The target was the hydrogenase maturation nickel metallochaperone HypA, from Acidobacteriota: MHELSIAVSIVDAVCEELQRRGDPRLIAVHLTMGALSGVVKESLLFAYDAACEGTPLAGTQLVIEETPGEEFLVTALEIEDERDAAD

The starting binder was an antibody Fv: VH: QVQLVQSGAEVKKPGSSVKVSCKASGGDDDDSDTAISWVRQAPGQGLEWMGGIFLTFDVANYAQKFQGRVTITADESTSTAYMELSSLRSEDTAVYYCARREFDEGKEVWGQGTTVTVSS VL: DIQMTQSPSSVSTSVGDRVTITCRASQDTYNLLAWYQQKPGKAPKLLIYDNPEPSSGVPSRFSGSGSGTDFTLTISTLQPEDFATYYCQQLHRIPYTFGGGTKVDIK

The two are predicted to dock like this:
Amino acid sequence: MHELSIAVSIVDAVCEELQRRGDPRLIAVHLTMGALSGVVKESLLFAYDAACEGTPLAGTQLVIEETPGEEFLVTALEIEDERDAAD
Amino acid sequence: QVQLVQSGAEVKKPGSSVKVSCKASGGDDDDSDTAISWVRQAPGQGLEWMGGIFLTFDVANYAQKFQGRVTITADESTSTAYMELSSLRSEDTAVYYCARREFDEGKEVWGQGTTVTVSS
Amino acid sequence: DIQMTQSPSSVSTSVGDRVTITCRASQDTYNLLAWYQQKPGKAPKLLIYDNPEPSSGVPSRFSGSGSGTDFTLTISTLQPEDFATYYCQQLHRIPYTFGGGTKVDIK
Repeated sequence: MHELSIAVSIVDAVCEELQRRGDPRLIAVHLTMGALSGVVKESLLFAYDAACEGTPLAGTQLVIEETPGEEFLVTALEIEDERDAAD
Repeated sequence: QVQLVQSGAEVKKPGSSVKVSCKASGGDDDDSDTAISWVRQAPGQGLEWMGGIFLTFDVANYAQKFQGRVTITADESTSTAYMELSSLRSEDTAVYYCARREFDEGKEVWGQGTTVTVSS
Repeated sequence: DIQMTQSPSSVSTSVGDRVTITCRASQDTYNLLAWYQQKPGKAPKLLIYDNPEPSSGVPSRFSGSGSGTDFTLTISTLQPEDFATYYCQQLHRIPYTFGGGTKVDIK
């Protein structure tokens, strides 16, 4: 699977989820990526920055936790100081 | 065994542009997960990343500092990458390097550097 | 941007000494941290990538350590060819910033 296509899919999915949550300010997307997934970490990080241009995700981070398996999933969205979390 | 050969030194006037080439020869036929980065070094200063192009995607990213002044391209048919810097200023005087990195293997090859001097 | 602070800026030392160079990032780099050696008039040479992985052909006296925001390059037994300037670089997030460099000079 092409890392740019993967990055676009991640950005699209995250944008939909943020709309559902009322458009909070995102800091980072957390991704678990297995060593056997066939995805190259640095390639995906570069592609993520490109895919975010012109979206609400511009300037956000992709944080990759590597595991030994085949996993490939977004595990968390890091939101700037939400009222229900901060209060 | 990839070698990168850069174009020769240039002397430029303020306000002009420079285009530096970086030709790859030898090495593997596999450009998967390979990027070309452009890094400059002003006299007596450290290294500064300007931007890079990911060859598989033909996608470039730039440091914000250079956004709007730098264009990085690659021509697969000639195995040559290019960096063009416009609206030159005296502080753009530096040695400009290209570097080719294969992310899976931790291999990185650098060109010999191209001196660009901007003076009136 | 992730700021990279390198220390010391220079060190005077002798062949056979142990040399340590530190690099601190303003944000977590997730070990996407490289070390380079540069001699005057030459291009940089990759020593360590994806901290702490040594690049191919790099002598075993060079090692990377640390994690998160704090990283160290160690030269266990300095050789005459190791007098050079050393740079760290983070590759987690564009711009892929370098540290300010550490010059290792003969005492």

The site combined a helical stretch from Lys41 to Ala50, a strand beginning at Gln61, and the target's N-terminus. Below, binder residues carry HC (heavy chain) or LC (light chain) and are numbered sequentially along each chain; unmarked residues are the target's. Every structure, and every gain, loss or tie, was computed rather than measured. Each mutant was compared with the template, the best design up to that point.

Against the target, LC Asp50 to Glu, LC Ile94 to Phe and LC Tyr96 to Phe made for a worse predicted binder. LC Asp50 had faced the like charge of Glu42, which glutamate would not relieve, while LC Ile94 and LC Tyr96 had rested on Asp49 and Phe46. The mutant could not be placed reliably, so the cause stayed unclear.

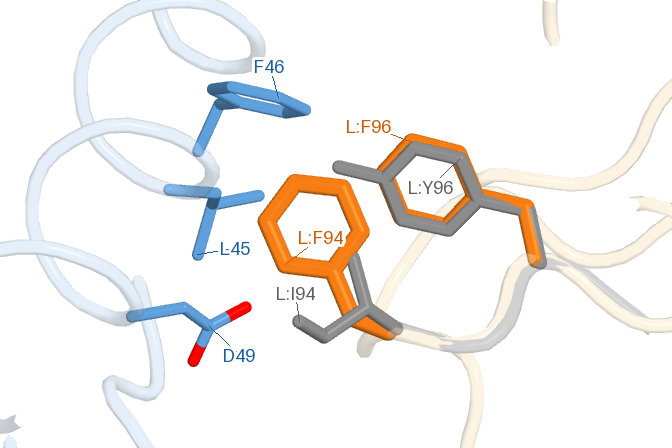
LC Ile94 to Phe and LC Tyr96 to Phe, overlaid on the template's pose near Phe46 and Asp49, with old side chains gray, new ones orange and target residues blue. Only one of the repeated predictions is pictured each time, with dashes for its possible hydrogen bonds; only those that persist from model to model count as bonds in the text.

For HC Asp33 to Trp, HC Phe57 to Asn and LC His92 to Val, the computed verdict was detrimental. No dependable pose emerged. A small polar asparagine might have replaced HC Phe57 poorly against His2, Leu4 and Ala47, and tryptophan might have crowded Val40.

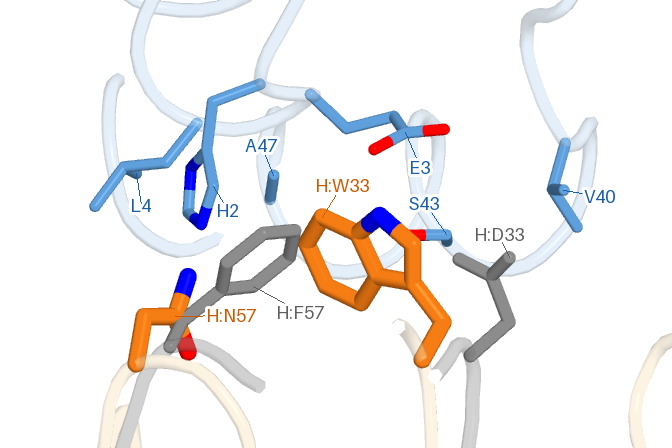
HC Phe57 to Asn and HC Asp33 to Trp, overlaid near His2, Leu4 and Val40.

Given LC Tyr30 to Glu, the binder was expected to bind worse. The tyrosine had lain against Val63. The new geometry was uncertain, but a carboxylate plausibly made a poor neighbor for that nonpolar side chain.

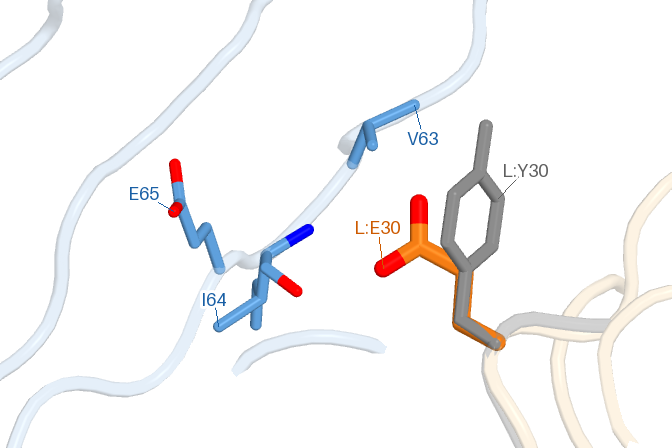
LC Tyr30 to Glu, overlaid near Val63, Ile64 and Glu65.

The short version for LC Ile94 to Pro with LC Tyr96 to Arg: weaker predicted binding. The model found no convincing placement. Proline removes a backbone NH, and arginine would put a charge where an aromatic ring had met Phe46; either could have mattered.

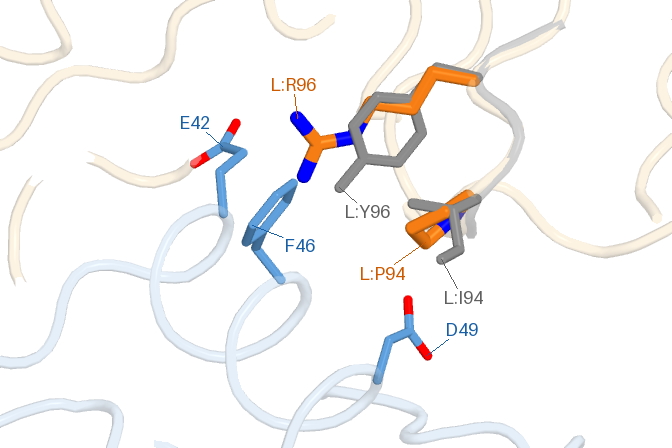
LC Tyr96 to Arg and LC Ile94 to Pro, overlaid near Phe46 and Asp49.

For HC Asp33 to Glu, LC Leu32 to Trp and LC Arg93 to Lys, the computed call was worse. LC Leu32 had sat against Lys41 and Glu42, and LC Arg93 had hydrogen-bonded to the Gly59 backbone. Tryptophan may have been too bulky, though the pose was too uncertain to tell.

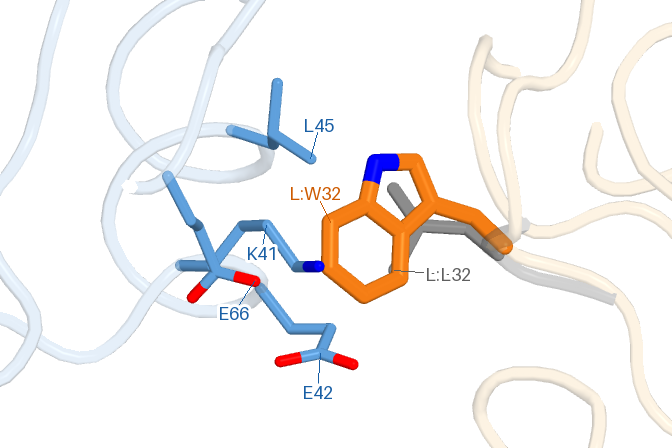
LC Leu32 to Trp, overlaid near Lys41, Glu42 and Leu45.

In this model, LC Tyr30 to Ser, LC His92 to Phe and LC Arg93 to His appeared to improve binding. LC Ser30 gave up the Val63 contact and hydrogen-bonded to Lys41 through its backbone. LC Phe92 took over Val63, whereas the old histidine had only grazed the target. LC His93 stayed against Gln61 but bonded to Asp49 instead of Gly59. Elsewhere, HC Asn61 gained a bond to the Ala50 backbone and HC Asp104 met Val40. The three replacements shared the credit and entered the template.

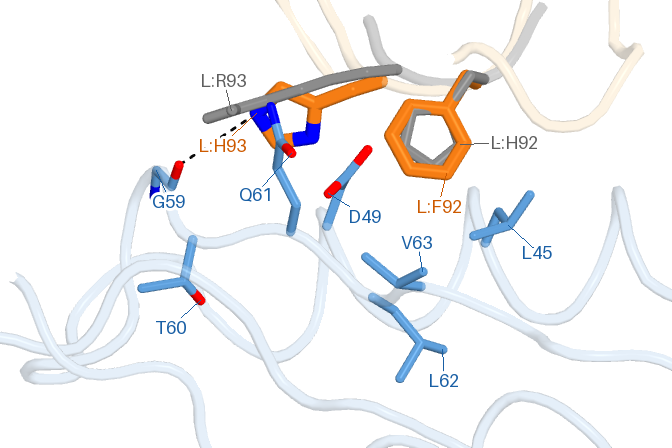
LC Arg93 to His and LC His92 to Phe, with Asp49, Gln61 and Val63.

HC Ile53 to Val, HC Phe103 to Glu and LC Leu32 to Trp made for a far worse predicted binder. No trustworthy pose was found. HC Phe103 had leaned on Glu42, so glutamate there risked repulsion, and tryptophan again brought bulk beside Lys41.

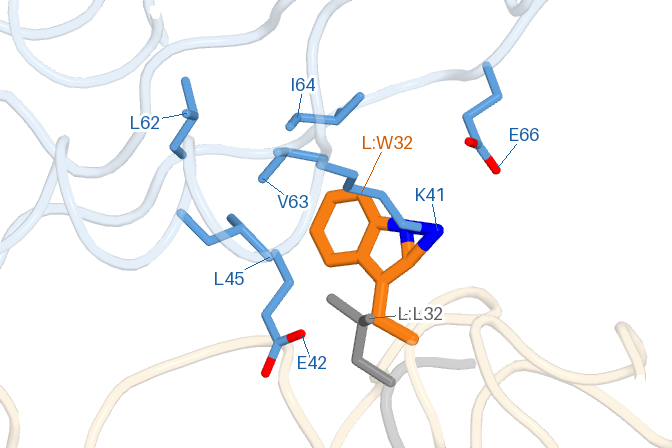
LC Leu32 to Trp, with Lys41, Glu42 and Leu45.

The computed verdict on LC Pro52 to Thr was beneficial. Neither residue touched the target steadily, yet LC Ser30 added a side-chain hydrogen bond to Lys41 and LC Phe92 reached Leu45. Removing proline's backbone constraint perhaps let neighboring loops settle. The threonine was kept.

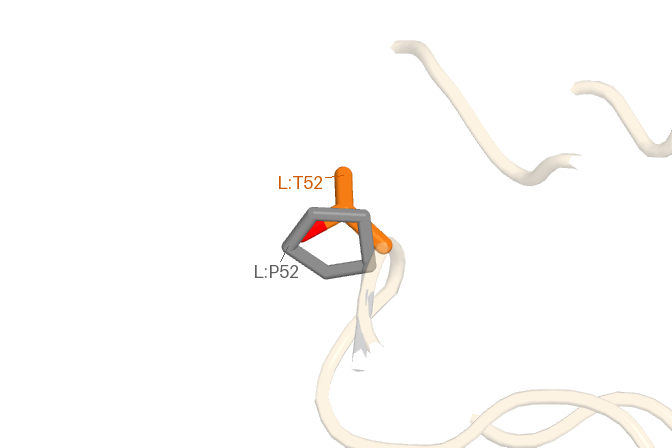
LC Pro52 to Thr, with no target residue close enough to draw.

With HC Phe103 to Leu, the binder was expected to bind less well. Leucine still touched Glu42 and Ser43, but LC His93 lost a bond to the Gly59 backbone that it made in the template. The local contacts did not explain the drop; a broad ring may simply have fitted better.

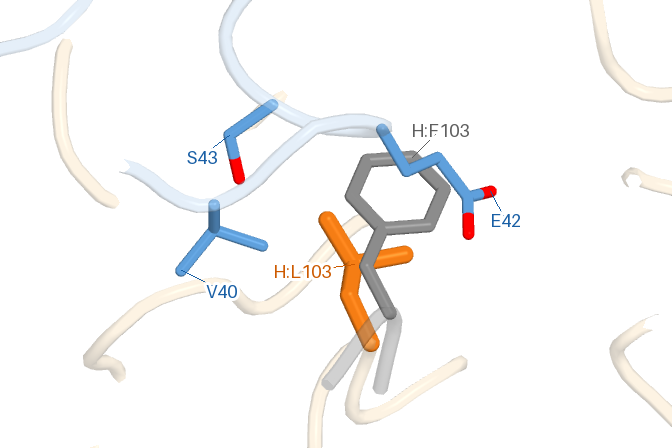
HC Phe103 to Leu, with Val40, Glu42 and Ser43.

In short, LC Ser30 to Ala gave much weaker predicted binding. Both hydrogen bonds to Lys41 disappeared, and LC Phe92 left Leu45. Since only a hydroxyl had been removed, this position apparently needed polarity as well as small size.

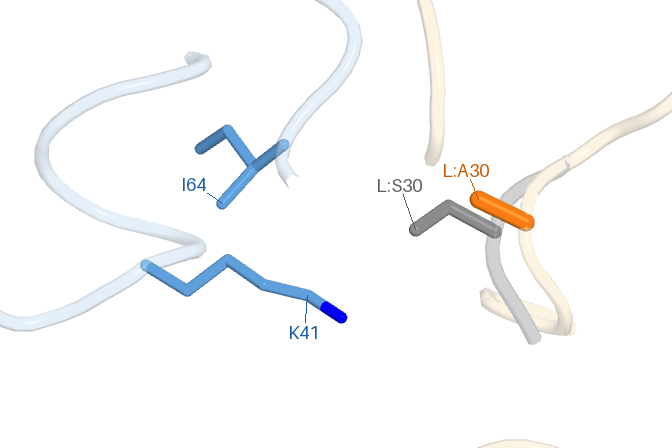
LC Ser30 to Ala, with Lys41 and Ile64.

On LC Phe92 to Val, LC His93 to Asn and LC Tyr96 to Trp, the model's call was far worse. Valine only brushed Leu45, and asparagine lost the bonds to Asp49 and Gly59, suggesting that both were too short. Tryptophan kept the Phe46 contact. Farther away, the salt bridge from HC Arg101 to Glu42 broke, and HC Asn61 lost contacts with Asp49 and Ala50.

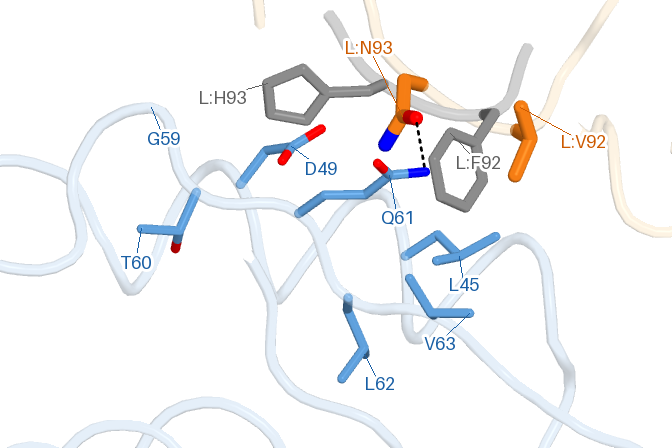
LC His93 to Asn and LC Phe92 to Val, with Leu45, Asp49, Gly59 and Gln61.

As modelled, LC Gln27 to Lys, LC Phe92 to Tyr and LC His93 to Arg left the binder worse at binding. Tyrosine kept the ring's packing and added hydrogen bonds to Gln61 and the Leu62 backbone. However, lysine dropped the LC Gln27 bond to Gln61, and both LC residue 93 and the LC Ile94 backbone stopped bonding to Asp49. Those losses may have outweighed the gains.

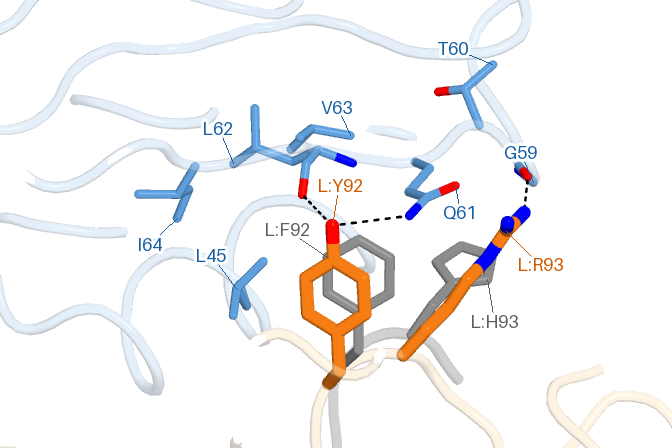
LC Phe92 to Tyr and LC His93 to Arg, with Leu45, Gln61 and Leu62.

HC Ala60 to Thr with LC Leu32 to Thr made for a far better predicted binder. LC Thr32 kept leucine's packing on Lys41 and Glu42, reached Leu45 and hydrogen-bonded to Lys41. LC Asp50 formed a salt bridge with that lysine, while LC Ser30 traded its side-chain bond to Lys41 for one to the Ile64 backbone. HC Asp33 left Val40. HC Thr60 only skimmed Ala50, so the contacts pointed toward LC Thr32, but neither replacement was tested alone. Both joined the template.

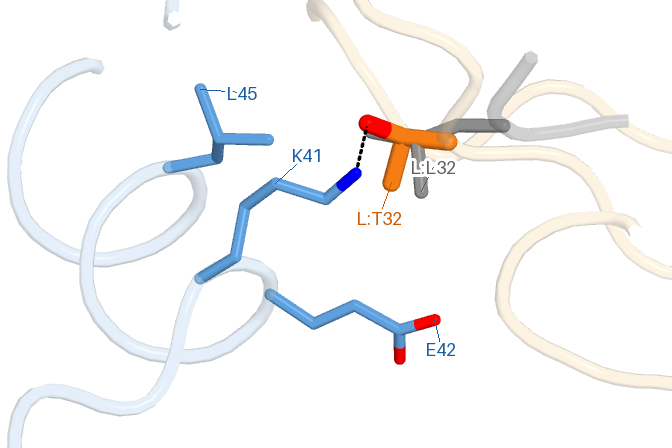
LC Leu32 to Thr, with Lys41, Glu42 and Leu45.

The computed verdict on HC Asp104 to Tyr was inconsequential. Both side chains lay against Val40, suggesting a tolerant position. The template kept aspartate.

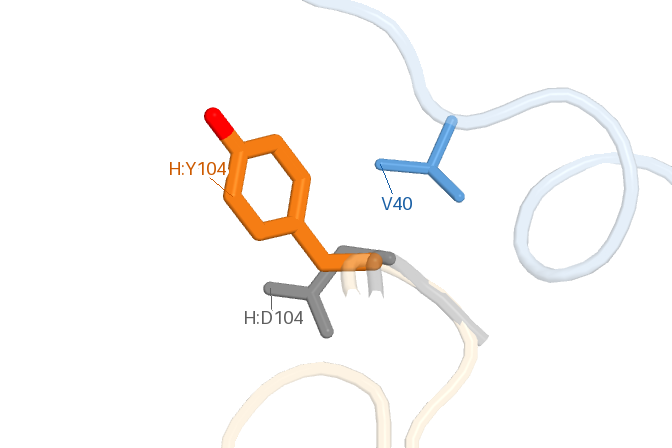
HC Asp104 to Tyr, with Val40.

Given LC Thr32 to Phe, LC Phe92 to Gln and LC His93 to Lys, the binder was expected to bind much worse. Phenylalanine packed where threonine had but could not hydrogen-bond to Lys41. Glutamine bonded to the Leu62 backbone yet abandoned Leu45 and Val63, and lysine missed Asp49. The LC Ser30 bond to Lys41 and the HC Arg101 salt bridge also vanished. Some new heavy-chain packing apparently did not compensate.

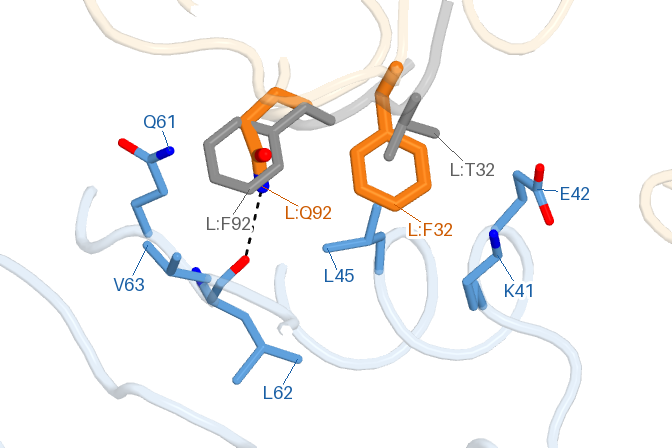
LC Phe92 to Gln and LC Thr32 to Phe, with Lys41, Leu45 and Val63.

The short version for HC Gly52 to Tyr, HC Phe54 to Thr and HC Phe103 to Val: much poorer predicted binding. The mutant had no reliable pose. Both phenylalanines had touched Phe46, so shrinking them may have stripped its cover.

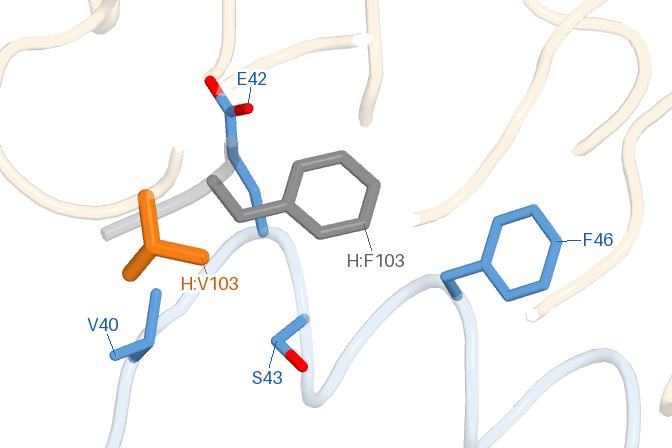
HC Phe103 to Val, overlaid near Glu42, Ser43 and Phe46.

For HC Asp104 to Glu, LC Thr32 to Phe and LC His93 to Lys, the computed call was far worse. The placement was doubtful, but the two LC replacements removed side chains that had bonded to Lys41 and Asp49. They seemed likelier causes than the change beside Val40, where tyrosine had been tolerated.

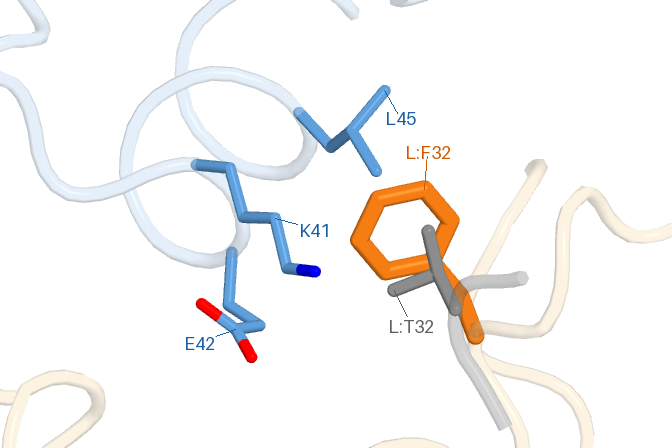
LC Thr32 to Phe, with Lys41, Glu42 and Leu45.

In this model, HC Gly52 to Tyr, HC Phe57 to Met and LC Ile94 to Arg appeared to weaken binding. Tyrosine packed against Phe46 and bonded to Asp49. Methionine kept Leu4 but exchanged Met1 for Ala50 and Ala51, and arginine formed salt bridges with Asp49 and Glu53. Yet the LC residue 94 backbone bond to Asp49 was lost, and HC Asn61 let go of Phe46 and Asp49. Attractive new contacts seemingly displaced more useful ones.

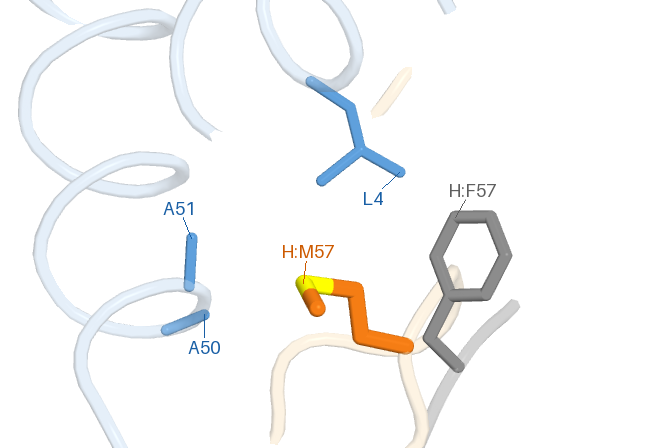
HC Phe57 to Met, with Leu4, Ala50 and Ala51 and the template overlaid on the new pose.

The best design overall had a confidently modelled interface and far better predicted binding than the start. It carried HC Thr60, LC Ser30, LC Thr32, LC Thr52, LC Phe92 and LC His93: VH: QVQLVQSGAEVKKPGSSVKVSCKASGGDDDDSDTAISWVRQAPGQGLEWMGGIFLTFDVTNYAQKFQGRVTITADESTSTAYMELSSLRSEDTAVYYCARREFDEGKEVWGQGTTVTVSS VL: DIQMTQSPSSVSTSVGDRVTITCRASQDTSNTLAWYQQKPGKAPKLLIYDNTEPSSGVPSRFSGSGSGTDFTLTISTLQPEDFATYYCQQLFHIPYTFGGGTKVDIK

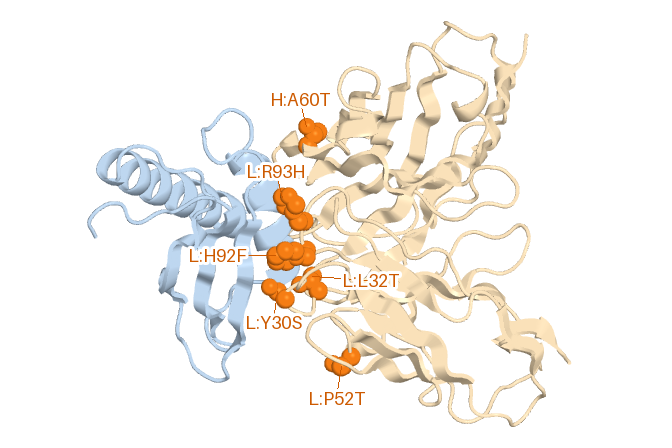
The whole final complex, with the target pale blue, the binder pale orange and side chains differing from the start as orange spheres.

On this target, the predictions favored small hydroxyl side chains at LC positions 30 and 32, which surrounded Lys41 together with LC Asp50. They favored phenylalanine at LC 92 across Leu45 and Val63, and histidine at LC 93 linking Asp49 to Gly59. Away from the interface, threonine beat proline at LC 52. The best design also kept HC Phe54, HC Phe103 and LC Tyr96 around Phe46, HC Phe57 on Leu4, HC Asn61 bonded to the helix backbone, and HC Arg101 paired with Glu42.

The predictions argued directly against alanine at LC 30, glutamate in place of its original tyrosine, and leucine at HC 103. Less certainly, because those replacements came in groups, they argued against large rings at LC 32, non-aromatic residues at LC 92, and any change that cost the hydrogen bonds from LC 93 and 94 to Asp49.